Substitutions in an antibody Fv against PurS

The surface this antibody Fv covers is one face of a largely acidic helix, with the loop leading into it and a neighboring strand. It belongs to phosphoribosylformylglycinamidine synthase subunit PurS from Verrucomicrobiota. Every structure and binding outcome here is computed, and nothing has been measured.

Target sequence: MKAKVIVLPKQSVLDPQGVAVRDAIHHHGLPAVKAARVGKFIELELDGSQTEAQLHEVCRDLLSNPVIEDYKLVVEG

Starting Fv: VH: QVQLLESGAELARPGASVKLSCKASGYDFTQYFTQWVRQRPGQGLEWIGAIIAQDGVARYSQKFKGKATLTADTSSSTASMQLSSLASEDSAVYYCAREGRAFDYWGQGTSVTVSS VL: DIQMTQSPSSLSASLGGKVTITCKANQDVGNYVAWYQHKPGKGPRLLIYYAKNLHSGISSRFSGSGSGRDYSFSISNLEPEDAATYYCLQTKNEIYTFGGGTKLEIK

Numbering is sequential along each chain, not Kabat. Each variant is built on and compared with the working design, the best so far.

Variant 1. Heavy-chain glutamine 54 to glutamate is disfavored by the calculation. In CDR-H2, the glutamine hydrogen-bonds to the backbone of target Tyr71 and Leu73 and lies against Lys72. With glutamate, no reliable pose emerges. A carboxylate cannot donate hydrogen bonds as an amide does, which may be what this strand requires.

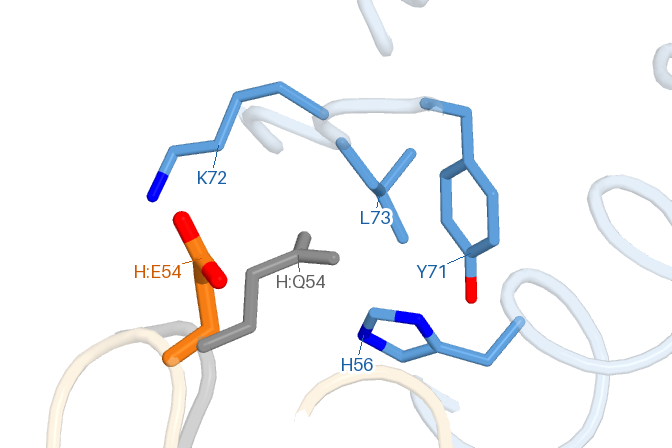
Heavy-chain glutamine 54 to glutamate, overlaid on the earlier pose near target His56, Tyr71, Lys72 and Leu73, with the old side chain gray, the new one orange and target residues blue. Each close-up shows one of several predicted models, with close polar atoms joined by dashes; the text counts only contacts that most of the models share.

Variant 2. Heavy-chain glutamine 31 to threonine, with heavy-chain arginine 59 to lysine, outperforms in silico. Thr31 in CDR-H1 retains a backbone hydrogen bond to target Arg60 and packing on Tyr71, but touches less than glutamine did. Lys59 in CDR-H2 loses arginine's salt bridge to target Glu52. These losses don't explain the gain, and neither substitution can be credited alone. Both enter the working design.

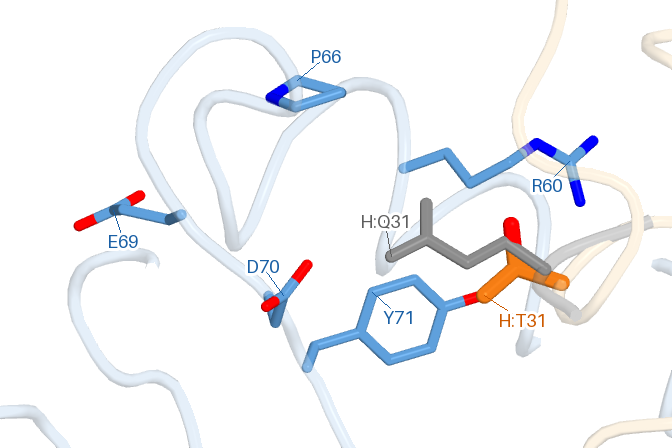
Heavy-chain glutamine 31 to threonine, with target Arg60, Pro66, Glu69, Asp70 and Tyr71.

Variant 3. Heavy-chain tyrosine 32 to threonine plus light-chain glutamate 94 to tyrosine is expected to reduce affinity sharply. Tyr32 in CDR-H1 rests on target Arg60, while Glu94 in CDR-L3 meets target Thr51 and hydrogen-bonds to the backbone of Glu52. The variant cannot be placed with confidence, and either change could be responsible.

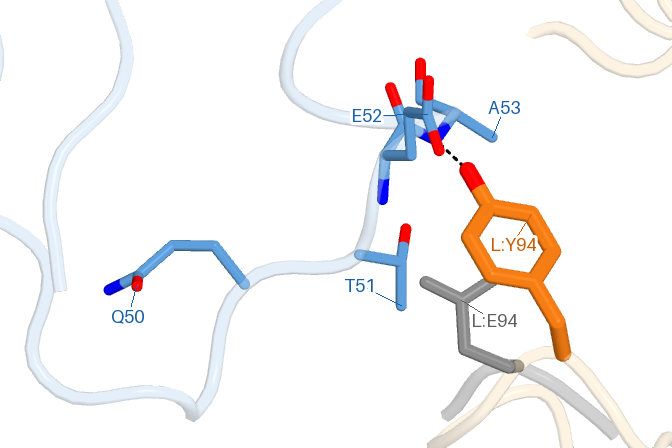
Light-chain glutamate 94 to tyrosine, with target Gln50, Thr51, Glu52 and Ala53.

Variant 4. Combining heavy-chain isoleucine 52 to tyrosine with light-chain glutamate 94 to glutamine is far inferior by the score. Ile52 in CDR-H2 sits against target His56, where tyrosine may be too bulky. Again the pose is uncertain. Both variants that replace light-chain Glu94 fare badly, suggesting its carboxylate suits the exposed backbone NH groups at the start of the helix, though neither isolates it.

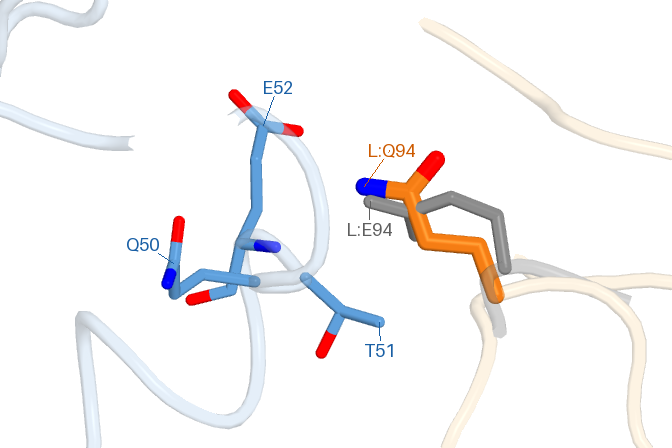
Light-chain glutamate 94 to glutamine, with target Gln50, Thr51 and Glu52.

Variant 5. Heavy-chain arginine 101 to lysine is expected to enhance affinity. This CDR-H3 residue forms salt bridges with target Glu57 and Asp61 both before and after, giving up only its packing on Glu57. A positive charge suits that acidic pair, but the contacts don't show why lysine does better. It is carried forward.

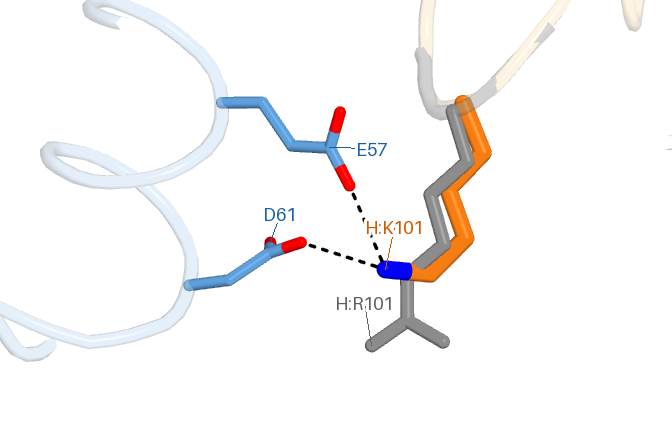
Heavy-chain arginine 101 to lysine, with target Glu57 and Asp61.

Variant 6. Heavy-chain aspartate 28 to asparagine underperforms in silico. The CDR-H1 aspartate lies near target Asp70, and asparagine only grazes that residue. Removing a like charge would normally help, so the contacts leave this result unexplained. Asp28 stays.

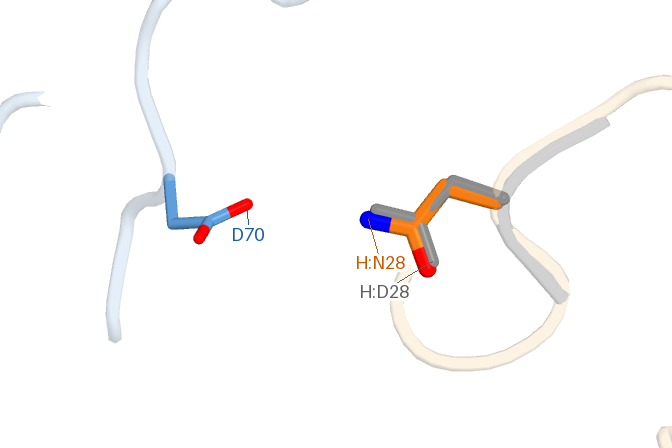
Heavy-chain aspartate 28 to asparagine, with target Asp70.

Variant 7. The calculation favors heavy-chain alanine 58 to proline together with light-chain tyrosine 50 to histidine. Neither original residue has a lasting target contact. Pro58 in CDR-H2 has none either, and His50 in CDR-L2 just brushes target Glu57. However, heavy-chain Lys59 now packs against target Glu52 and forms a salt bridge with it. Proline may steady its neighbor, though the two substitutions aren't tested separately. Both are kept.

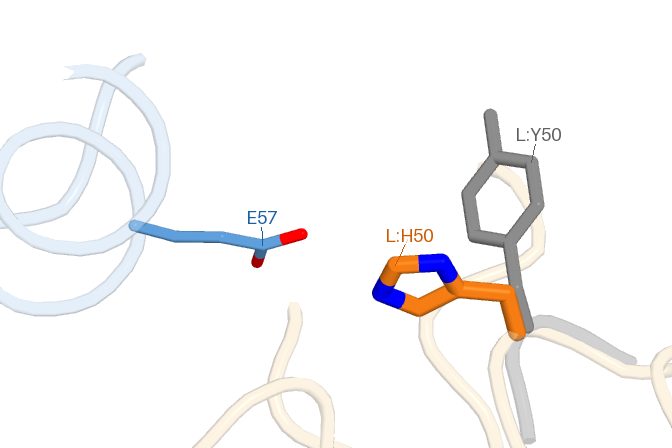
Light-chain tyrosine 50 to histidine, with target Glu57.

Variant 8. Heavy-chain phenylalanine 33 to tryptophan is strongly disfavored by the calculation. The CDR-H1 phenyl ring lies on target Glu52 and Ala53, and tryptophan yields no dependable pose. So close to the helix, there is probably no room for a double ring.

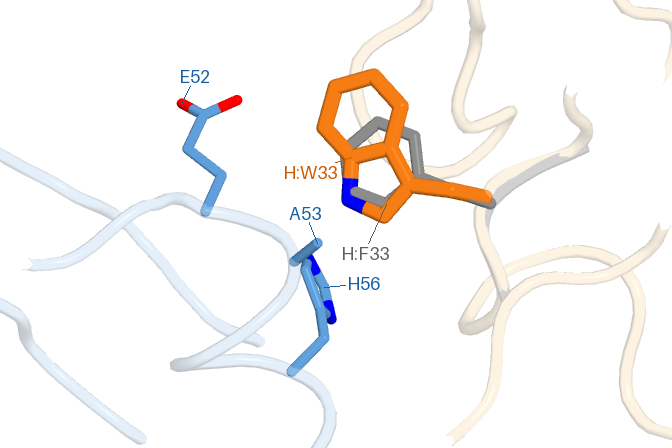
Heavy-chain phenylalanine 33 to tryptophan, with target Glu52, Ala53 and His56.

Variant 9. Heavy-chain tyrosine 32 to arginine and heavy-chain glycine 100 to leucine together underperform badly in silico. Tyr32 packs against target Arg60, and Gly100 in CDR-H3 lightly touches Glu57 and Arg60. The variant has no convincing pose. Arginine might repel target Arg60, or leucine might suit these charged surroundings poorly.

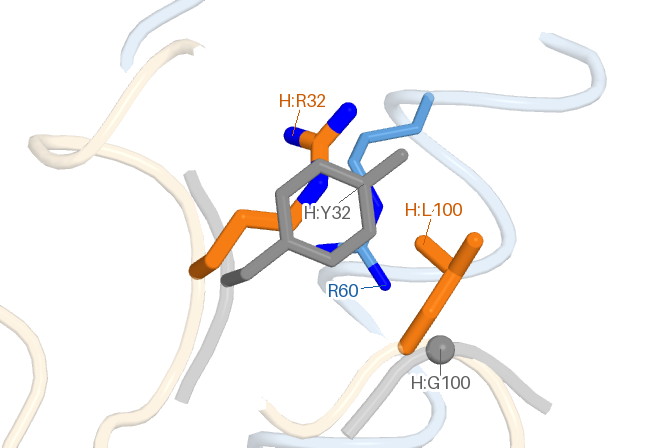
Heavy-chain tyrosine 32 to arginine and glycine 100 to leucine, with target Arg60.

Variant 10. With light-chain tyrosine 32 to aspartate, predicted affinity falls steeply. The CDR-L1 ring packs against target Gln54, which aspartate scarcely reaches. Lost packing and added negative charge beside an acidic helix are both plausible causes.

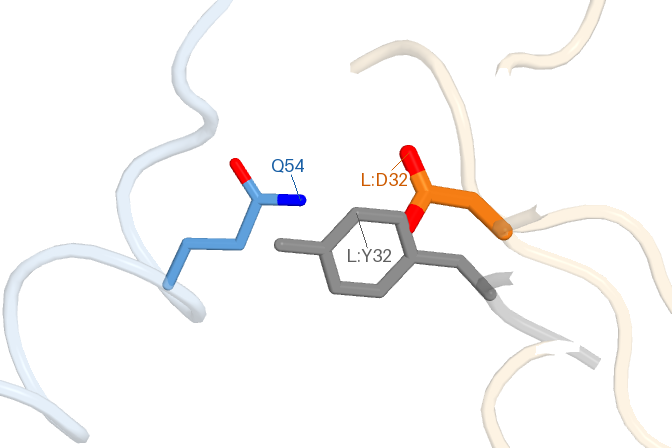
Light-chain tyrosine 32 to aspartate, with target Gln54.

Variant 11. Heavy-chain threonine 31 to phenylalanine leaves the score about level. By now Thr31 packs on target Arg60 and Tyr71 and makes backbone hydrogen bonds to both. Phenylalanine preserves all this and reaches Asp70. Heavy-chain Asp28 also gains a salt bridge to target Lys10, and heavy-chain Gly100 a backbone hydrogen bond to Arg60. The extra contacts bring no clear benefit, so threonine remains.

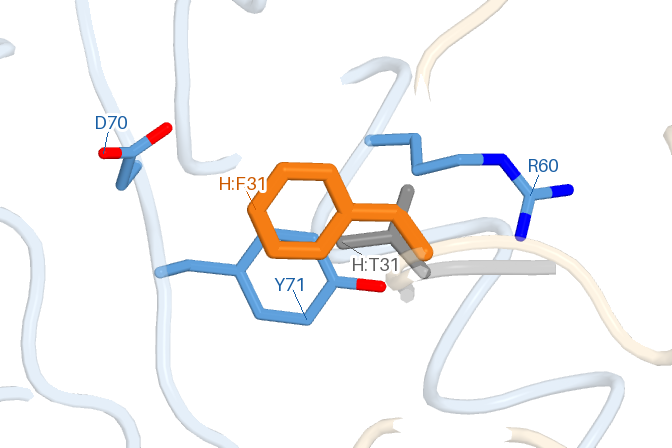
Heavy-chain threonine 31 to phenylalanine, with target Arg60, Asp70 and Tyr71.

Variant 12. Light-chain asparagine 93 to glycine is inferior by the score. Both residues only skim target Thr51, but heavy-chain Lys59 loses its packing on target Glu52. Glycine may loosen CDR-L3 and disturb this end of the interface indirectly.

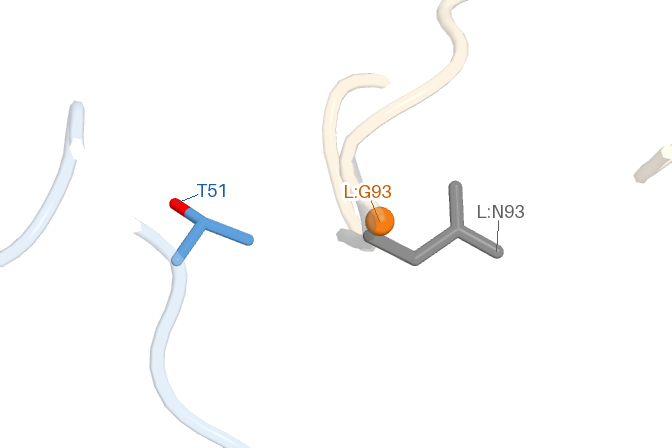
Light-chain asparagine 93 to glycine, with target Thr51.

Variant 13. Heavy-chain glycine 100 to aspartate is superior by the score. Where glycine made only glancing contact, aspartate forms a salt bridge with target Arg60. There are costs: it sits near target Glu57 and Asp61, heavy-chain Glu99 is now close to Glu57, and heavy-chain Thr31 stops packing on Arg60. Heavy-chain Lys101 also trades its Glu57 salt bridge for a backbone hydrogen bond. The new ion pair apparently outweighs these, and Asp100 joins the working design.

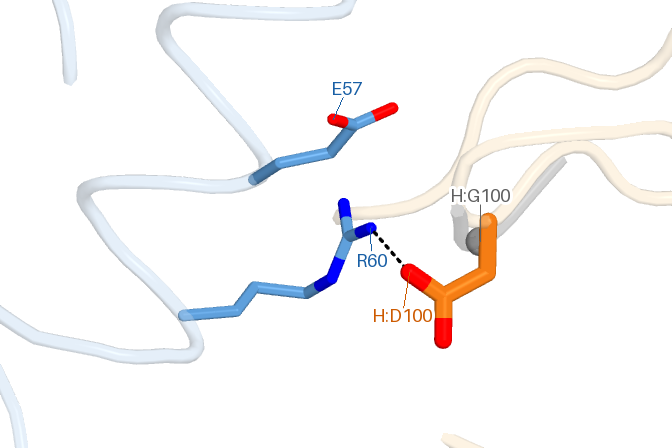
Heavy-chain glycine 100 to aspartate, with target Glu57 and Arg60.

Variant 14. Returning heavy-chain lysine 101 to arginine makes little difference in silico. Arginine keeps the contacts with target Glu57 and Asp61 and restores the Glu57 salt bridge, while heavy-chain Thr31 packs on target Arg60 again. Lysine stays, but its earlier advantage seems to depend on context.

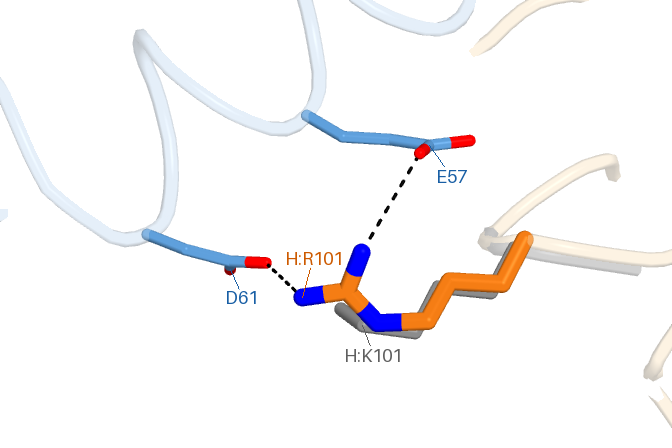
Heavy-chain lysine 101 to arginine, with target Glu57 and Asp61.

Variant 15. Heavy-chain aspartate 28 to asparagine, on this newer background, is expected to leave affinity about unchanged. The like-charge pairing with target Asp70 disappears and no stable contact replaces it. Neither attempt helps, so that repulsion is probably minor, and Asp28 is retained.

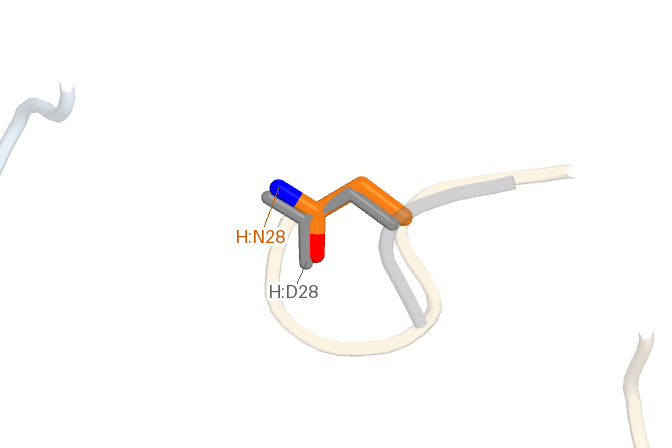
Heavy-chain aspartate 28 to asparagine, with no target residue near enough to draw.

Variant 16. Heavy-chain aspartate 100 to histidine is expected to reduce affinity. Histidine loses the salt bridge and makes only faint contact with target Glu57, Arg60 and Asp61. Several like-charge pairings vanish too, including heavy-chain Glu99 with target Glu57 and heavy-chain Asp28 with target Asp70. Pairing with Arg60 appears to matter more than relieving them.

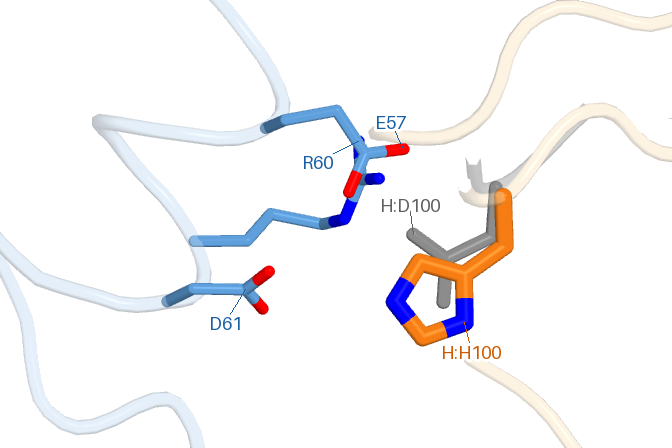
Heavy-chain aspartate 100 to histidine, with target Glu57, Arg60 and Asp61.

The best design overall is variant 13, which carries heavy-chain Thr31, Pro58, Lys59, Asp100 and Lys101, plus light-chain His50. It is far superior to the starting Fv by the score, and its interface is predicted with confidence.

Final Fv: VH: QVQLLESGAELARPGASVKLSCKASGYDFTTYFTQWVRQRPGQGLEWIGAIIAQDGVPKYSQKFKGKATLTADTSSSTASMQLSSLASEDSAVYYCAREDKAFDYWGQGTSVTVSS VL: DIQMTQSPSSLSASLGGKVTITCKANQDVGNYVAWYQHKPGKGPRLLIYHAKNLHSGISSRFSGSGSGRDYSFSISNLEPEDAATYYCLQTKNEIYTFGGGTKLEIK

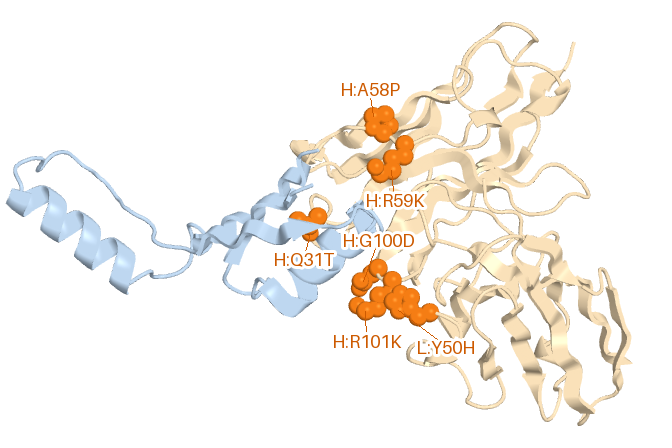
The final complex, with the target pale blue, the binder pale orange and side chains that differ from the start as orange spheres.

The predictions favor matching this helix charge by charge: an aspartate at heavy-chain 100 for target Arg60, lysine or arginine at heavy-chain 101 for Glu57 and Asp61, and a lysine at heavy-chain 59 positioned to reach Glu52. They also favor an amide at heavy-chain 54 for the target strand, a single aromatic ring at heavy-chain 33 over Glu52 and Ala53, and tyrosine at light-chain 32 against Gln54. Heavy-chain Tyr32 and Ile52 and light-chain Glu94 look worth keeping, although they change only in paired substitutions. Heavy-chain 31, which hydrogen-bonds through its backbone, accepts small or large side chains.

The calculations argue against tryptophan at heavy-chain 33, glutamate at heavy-chain 54, aspartate at light-chain 32 and glycine at light-chain 93. On this surface, neither adding contacts nor removing nearby like charges is enough by itself to improve predicted affinity.